# A nanobody against a Uma2 family endonuclease

A tryptophan at the end of a helix is the landmark of this site on a Uma2 family endonuclease from a Bryobacterales bacterium. Beyond it run a glycine-valine-proline loop and a group of largely hydrophobic strand residues. All structures and outcomes here are computed, not measured.

Target: MVMSSTTLVPVEEYLRYSEKPNCEYKDGVVYPKAMPAKFHSIIQSALLMLLRAQGVRPLPELTVRISATKYLVPDVVVASRFPGPYPTEPVQLCCEILSPEDRLVAMLGKCEEYHAWGVPFCWVIDPVKRTAWEYHSGLEPLRVATDLRAGELAVNLEELFSELDSGPI

Starting nanobody: QVQLVESGGGLVQAGGSLRLSCTASGRTSSIYSMAWFRQAPGKEREFLATVILETDRTYYMDSVKGRFTISRDKGKNTVYLQMDSLKPEDTAVYYCTAISTSGLFGQYWGQGTQVTVSS

Predicted complex (target, then binder):
């Protein structure tokens, strides 16, 4: 069970959380992250593999410090460098993978916060519906049919989603 | 490749102002954002502010918000950092950076310019 989001929490108390589900922090409010379902975890694992194969170093579940009072946790990040324990400078790509408890509107809101921080690329992936979007600040999300793109990076959706149909998992 | 050259650093009294500039050259058409960092002796580099070139949207760290202003000259590939109400704690080497959307997310750095704020 996660803490109610209506109670203001000092940022120093938030940083001391140690035995709760992963949480995000925005302006005094602690937001629990959805528990990852199997399909979320499969897509996250596959996404990390496909990105690493292209020569970048993706990291899962890394807390990013957008401001003194905003700590968010993208499902996958890509950057050229990761200074400190939590990045305080914009990364280059943030990916959000929906879990059953997630609402698309909330994920698009997170992507807008990443863009406002200076992240050039944001992706949203729905493993249940097998749909994906490139989110661009100030524009409607772009539903993509074949590839998610970020500069020269490209993740083929058929290859990504085929992992949901593979093997013993 | 992108090259970045900073200028405008120097010595200034506390409470004073200084304007830094950064000019980009090379493959500038792929630059997504330009930003300012600083590094005081013995400390890690600190992100200060960024401007997104396509939208001119800006973002500031809380420690400098209200005192520092990032801006750009679209015609000259130049970004500025206006620094007002300077404090001795602002003494650092200031670096301009750029993030490119081409290739595998190149991040480019200038050589830095020294800012010294005397009390």
């Amino acid at each position: 069970m996660v803490m109610s989001s209506t109670t203001l929490v000092p940022v120093e108390e938030y940083l001391r959380y140690s035995e709760k589900p992963n949480c995000e922090y925005k302006d005094g409010v602690v937001y629990p992250k959805a528990m990852p379902a199997k399909f979320h975890s499969i897509i996250q694992s596959a996404l990390l593999m496909l990105l690493r194969a292209q020569g970048v170093r993706p990291l899962p579940e890394l807390t990013v410090r957008i401001s003194a009072t905003k700590y968010l946790v993208p499902d996958v990040v890509v950057a050229s460098r990761f200074p400190g324990p939590y990045p305080t400078e914009p990364v280059q790509l943030c990916c959000e993978i929906l879990s059953p408890e997630d609402r698309l509107v909330a994920m698009l809101g997170k992507c807008e916060e990443y863009h406002a921080w200076g992240v050039p690329f944001c992706w949203v992936i729905d493993p249940v519906k097998r749909t994906a979007w490139e989110y661009h600040s100030g524009l409607e999300p772009l539903r993509v049919a074949t590839d998610l793109r970020a500069g020269e990076l490209a993740v083929n959706l058929e290859e990504l989603f085929s992992e949901l149909d593979s093997g013993p998992i | 490749q992108v090259q970045l050259v900073e200028s405008g650093g120097g010595l200034v009294q506390a409470g004073g102002s200084l304007r830094l500039s950064c000019t980009a050259s090379g493959r500038t058409s792929s630059i997504y954002s330009m930003a300012w960092f600083r590094q005081a002796p013995g400390k890690e580099r600190e992100f200060l502010a960024t401007v997104i070139l396509e939208t001119d949207r800006t973002y500031y760290m809380d420690s400098v918000k209200g005192r520092f202003t990032i801006s750009r000259d679209k015609g000259k590939n130049t970004v500025y950092l206006q620094m007002d109400s300077l404090k001795p704690e602002d003494t650092a080497v200031y670096y301009c950076t750029a993030i490119s959307t081409s290739g595998l997310f190149g991040q480019y750095w200038g050589q830095g310019t020294q800012v010294t704020v005397s009390s």

Numbering is sequential along each chain and follows no antibody scheme. Substituted residues belong to the binder, and the residues they contact belong to the target. Each variant is built on the running best and compared with it.

1. Y32L+F105D. Tyr32 in CDR1 lies against the target's Gly118, Val119 and Pro120 and hydrogen-bonds to the Val119 backbone. Phe105 in CDR3 contacts Val78, Gln92, Leu93 and Leu153. The pair gives a predicted loss, with no reliable binding pose. A carboxylate probably suits those greasy neighbours poorly, although the lost ring at position 32 may also matter.

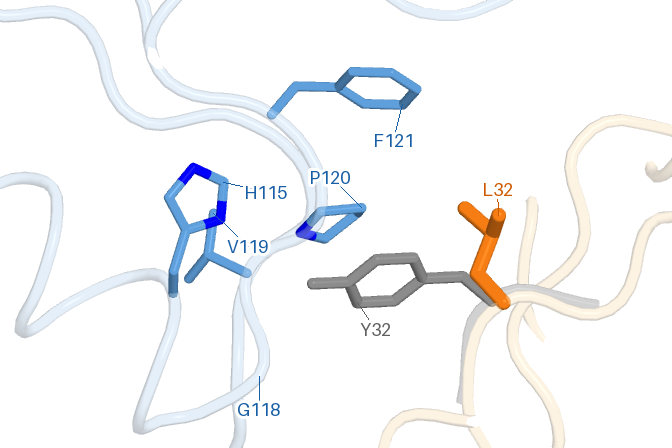
Y32L beside target His115 and Gly118 to Phe121, with the old side chain gray, the new one orange and target residues blue. Only one of the repeated predictions is pictured each time, with dashes for its possible hydrogen bonds; only those that persist from model to model count as bonds in the text.

2. E54L. Glu54 in CDR2 has no lasting contact with the target. The variant is predicted to bind more weakly, and its placement is uncertain. The contacts do not explain why.

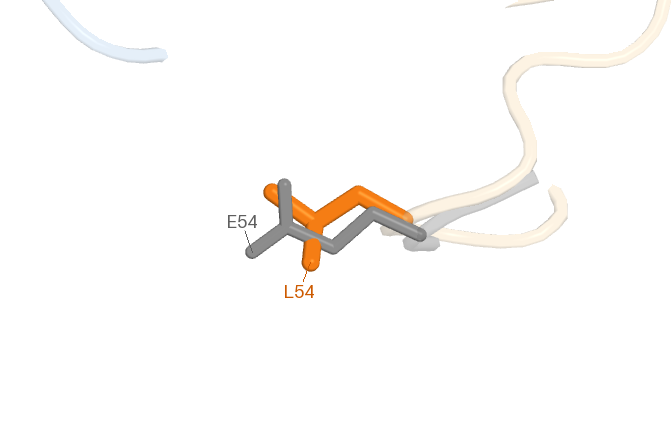
E54L, with no target residue near enough to be drawn.

3. Y32F+T50N. Tyr32 rests on the Gly118 to Pro120 loop, while Thr50 in CDR2 only grazes Trp117. Predicted binding is essentially unchanged, and neither substitution is kept. Phe32 holds the loop and adds His115, and Asn50 hydrogen-bonds to the Trp117 backbone. These contacts may offset the lost tyrosine hydrogen bond.

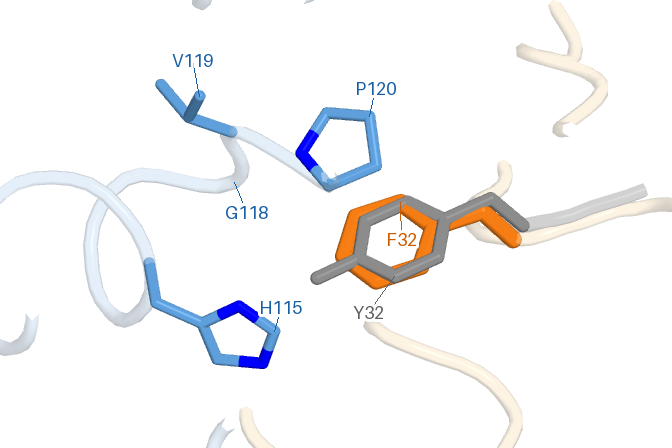
Y32F with target His115, Gly118, Val119 and Pro120.

4. I99S. Ile99 in CDR3 brushes Pro90 and Gln92. The predicted effect is negative, and no dependable pose emerges. Since its contacts are so light, the isoleucine may serve partly to support CDR3, a task for which a small polar residue is less suited.

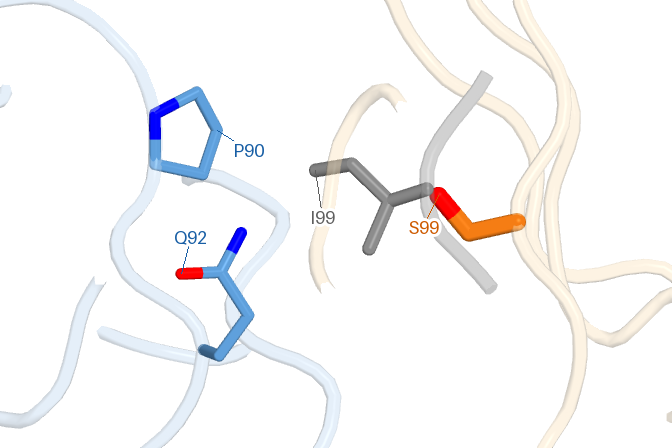
I99S with target Pro90 and Gln92.

5. L104I+Q107V. In CDR3, Leu104 sits against Val56 and Leu153, and Gln107 hydrogen-bonds to Ser80. Predicted binding is reduced, with the pose left unresolved. Valine cannot make that side-chain hydrogen bond, and two new β-branched residues may strain the loop.

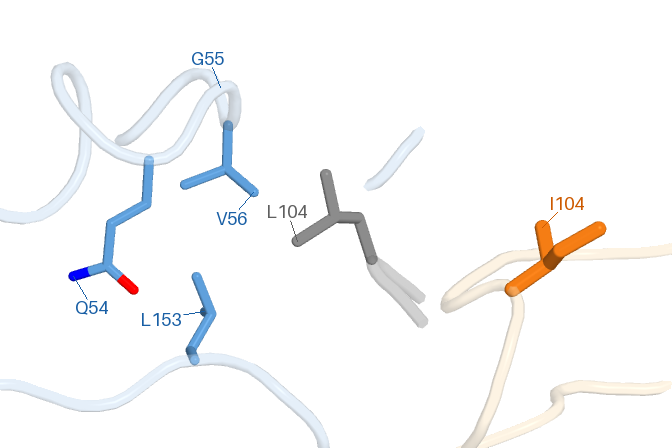
L104I with target Gln54, Gly55, Val56 and Leu153.

6. R57P+F105I. Arg57 in CDR2 forms a salt bridge with Glu112 and leans on Ala116, while Phe105 covers the hydrophobic patch around Leu93. The result is a predicted loss without a credible pose. Proline removes the charge and constrains the backbone, and isoleucine offers less surface than a ring. Either could be responsible.

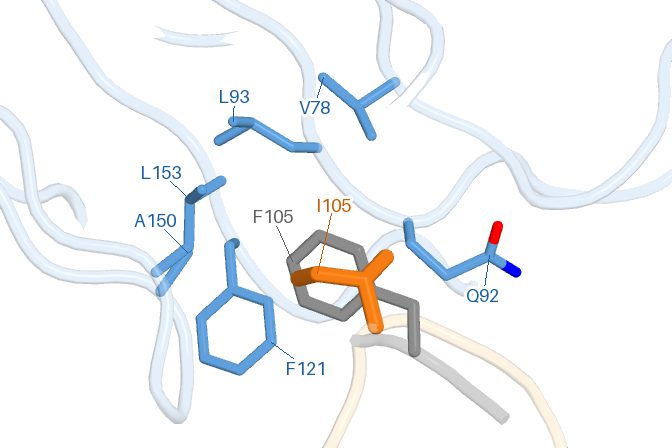
F105I with target Val78, Gln92, Leu93, Phe121, Ala150 and Leu153.

7. R57T+T101N. Arg57 reaches Glu112 and Ala116, and Thr101 in CDR3 rests against Phe121. This variant is predicted to bind more weakly and finds no settled position. It gives up both the arginine's contacts and a methyl group suited to an aromatic neighbour, so the cost cannot be assigned to one.

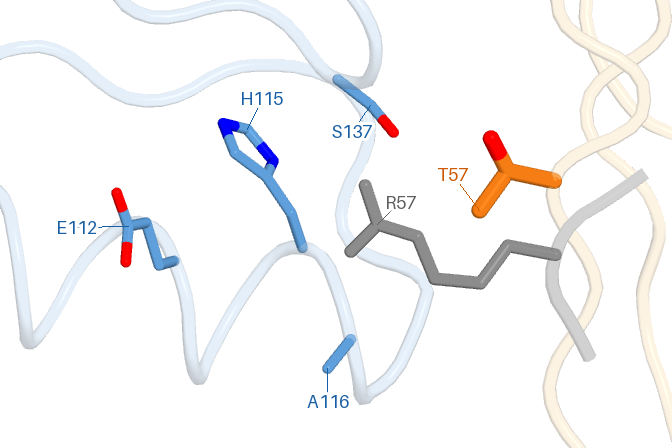
R57T with target Glu112, His115, Ala116 and Ser137.

8. Y59T. Tyr59 in CDR2 lies against Ile66 and Trp117 and hydrogen-bonds to the Ile66 backbone. Predicted binding is reduced, and the pose becomes uncertain. Threonine keeps a hydroxyl but probably lacks the reach and flat surface to engage both residues.

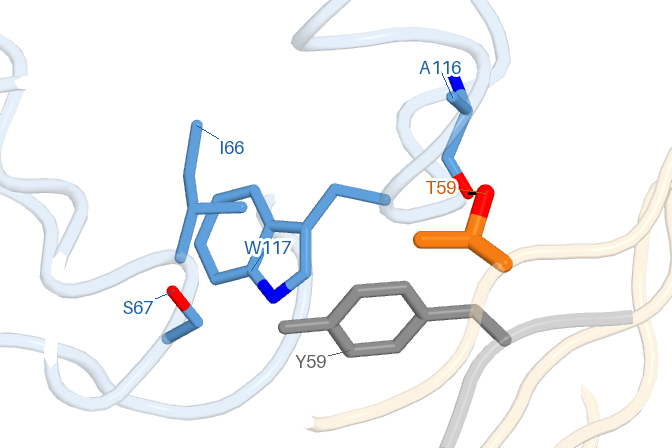
Y59T with target Ile66, Ser67, Ala116 and Trp117.

9. L104P. Leu104 contacts Val56 and Leu153. The substitution brings a predicted gain and becomes the running best. Pro104 lies against Glu152 instead, and the neighbouring Phe105 now also reaches Val56, Phe121 and Ala150. Proline plausibly holds CDR3 in a shape that seats the phenylalanine more fully.

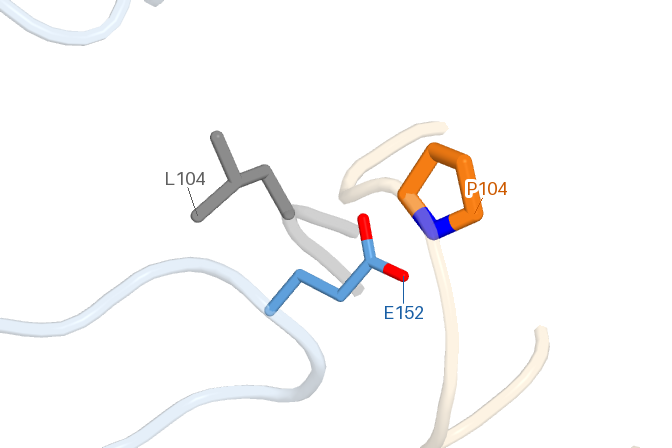
L104P with target Glu152.

10. Y59W+P104Y. Tyr59 contacts Ile66 and Trp117 and now hydrogen-bonds to the Thr88 backbone, while Pro104 meets Glu152. A large predicted loss follows, with no trustworthy pose. Tryptophan lacks the phenolic hydroxyl, and tyrosine replaces proline's constraint with bulk. Both are plausible costs.

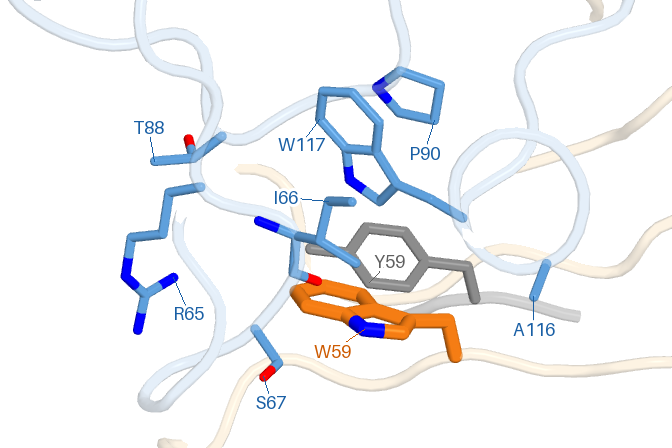
Y59W with target Arg65 to Ser67, Thr88, Pro90, Ala116 and Trp117.

11. Y32R+F105W. Tyr32 covers the Gly118 to Pro120 loop, and Phe105 spans the patch from Val56 to Leu153. The predicted effect is strongly negative. Arg32 shifts to Pro120 and Phe121, hydrogen-bonding to the Pro120 backbone, and Trp105 loses Leu93 and Phe121. Elsewhere, binder Ile52 and Thr55 gain His115 while framework Phe37 loses Glu89. The longer side chains seem to displace the binder.

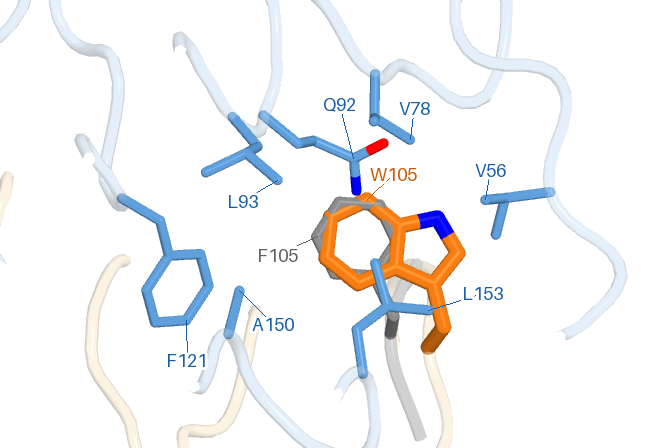
F105W with target Val56, Val78, Gln92, Leu93, Phe121, Ala150 and Leu153.

12. T55L+R57N. Thr55 in CDR2 makes no persistent contact, and Arg57 now only leans on Ala116, without its earlier salt bridge. Predicted binding is improved, and both substitutions enter the running best. Leu55 lightly touches His115 and Ser137, and Asn57 hydrogen-bonds to the Ala116 backbone. A short amide may suit a helix end, where carbonyls often lack partners, but the two contributions cannot be separated.

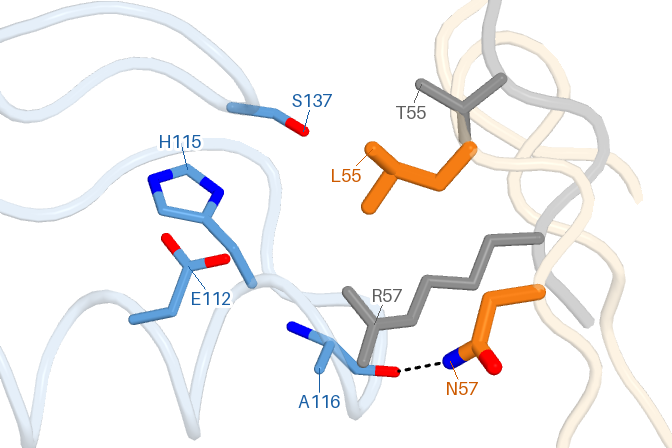
T55L+R57N with target Glu112, His115, Ala116 and Ser137.

13. T101N+F105Y. Thr101 and Phe105 both touch Phe121, the latter as part of its broad hydrophobic contact. The variant is predicted to bind much more weakly and has no convincing pose. Both substitutions bring polar groups to a nonpolar surface, where shedding their water may go unrewarded.

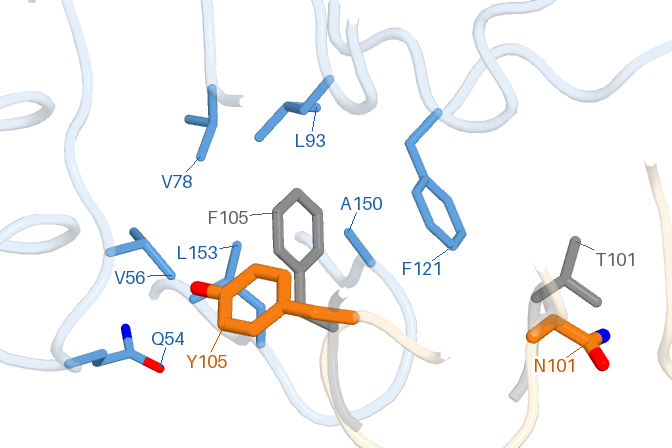
T101N+F105Y with target Gln54, Val56, Val78, Leu93, Phe121, Ala150 and Leu153.

14. S102G. Ser102 in CDR3 makes only glancing contact with Gly151. The predicted loss is large, and the binder cannot be placed reliably. So faint a contact hardly explains this. Glycine may instead loosen the loop that presents Phe105, especially as binder residue 103 is already a glycine.

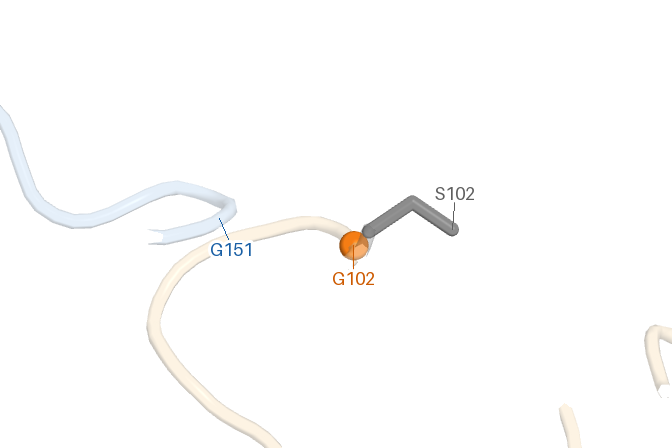
S102G with target Gly151.

15. Y32F+Q107Y. Tyr32 lies on its usual loop, here hydrogen-bonding to His115 and to the backbones of His115 and Val119. Gln107 now just brushes Ser80 and Gln92. The predicted effect is positive, and the pair joins the running best. Phe32 packs against His115 as well as the loop, and Tyr107 lightly touches Ser80, Pro90 and Gln92. The ring at 32 appears to matter more than its hydroxyl. Y32F was also part of the neutral variant 3, but its partner and background differed, so neither substitution can be credited alone.

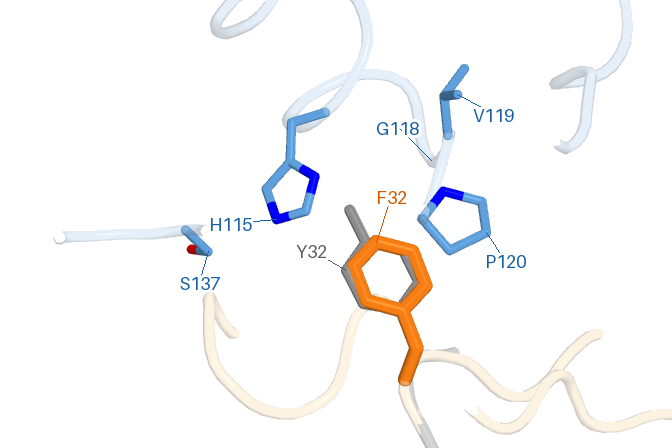
Y32F with target His115, Gly118 to Pro120, and Ser137.

16. T50F+F105V. Thr50 skims Pro90 and Trp117, and Phe105 fills the hydrophobic patch. Predicted binding is sharply reduced, with no well-defined pose. Valine is probably too small to span the patch, and a ring at position 50 may crowd the interface.

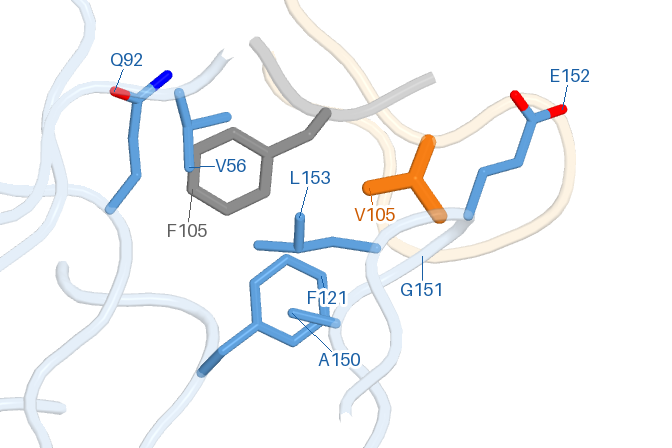
F105V with target Val56, Gln92, Phe121 and Ala150 to Leu153.

17. F32I+S100A. Phe32 contacts His115 and Gly118 to Pro120, while Ser100 in CDR3 is at the fringe of Phe121. The outcome is a large predicted loss. Ile32 touches only Pro120 and Phe121, and Ala100 grazes Phe121 and Gly151. CDR2 gains contacts with Ser137 and Gly138, but binder Tyr59 loses its packing against Thr88 and Pro104 loses Glu152. The binder appears to slip, perhaps for want of a flat ring at 32.

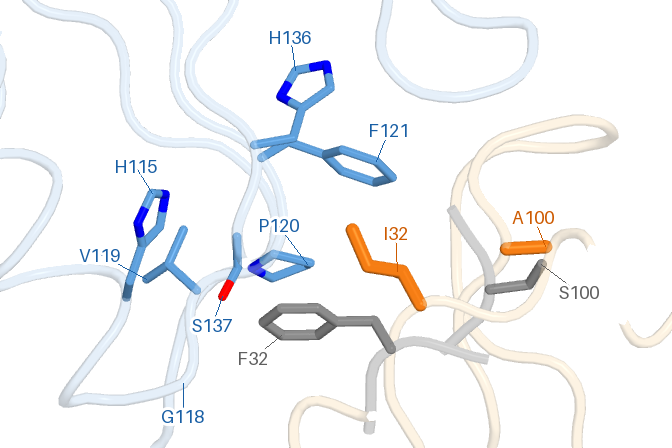
F32I+S100A with target His115, Gly118 to Phe121, His136 and Ser137.

18. Y59Q+T101V. Tyr59 lies against Thr88, Pro90 and Trp117 and hydrogen-bonds to the Thr88 backbone, while Thr101 meets Phe121. The variant is predicted to bind more weakly. Val101 keeps Phe121, but Gln59 retains only Trp117, which makes the missing tyrosine the likelier cause.

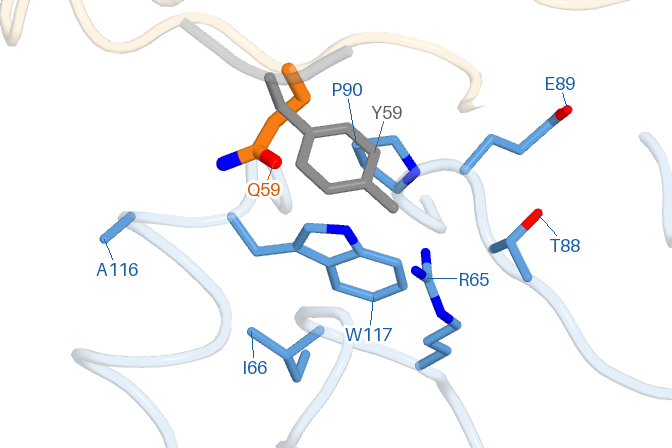
Y59Q with target Arg65, Ile66, Thr88 to Pro90, Ala116 and Trp117.

The overall best is variant 15, which carries Y32F+T55L+R57N+L104P+Q107Y. It is predicted to bind much more tightly than the starting nanobody, and its interface is modelled with confidence.

Final nanobody: QVQLVESGGGLVQAGGSLRLSCTASGRTSSIFSMAWFRQAPGKEREFLATVILELDNTYYMDSVKGRFTISRDKGKNTVYLQMDSLKPEDTAVYYCTAISTSGPFGYYWGQGTQVTVSS

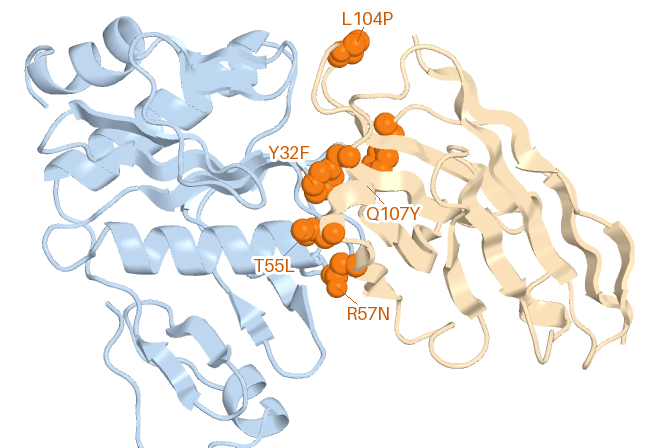
The final complex, with the target pale blue, the binder pale orange and side chains that differ from the start as orange spheres.

## What this target wants

The predictions favor three aromatic anchors on the binder. Phe105 covers the target's Val56, Val78, Gln92, Leu93, Phe121, Ala150 and Leu153. Every variant replacing it loses predicted binding, although each has a second substitution. Position 32 favors phenylalanine or tyrosine over the target's Gly118 to Pro120 loop. Tyr59 combines a ring against Pro90 and Trp117 with a hydrogen bond to the Thr88 backbone.

Around these, the predictions favor a well-supported CDR3, with Pro104 beside the target's Glu152, Ile99 and Ser102 retained, and Thr101 against its Phe121. Asn57 at the target's Ala116 backbone and Leu55 at its His115 are favored as a pair, and Tyr107 in company with Phe32. The binder framework also takes part: Phe37, Arg45, Phe47 and Met61 meet the target's Arg81 and Thr88 to Pro90, and Asp62 forms a salt bridge with its Arg65.

The predictions argue against trading the anchor rings for aliphatic, polar or bulkier side chains, and against adding flexibility to CDR3. They also warn against assuming that a residue with little contact is free to change, since single substitutions at binder positions 54, 99 and 102 each reduce predicted binding.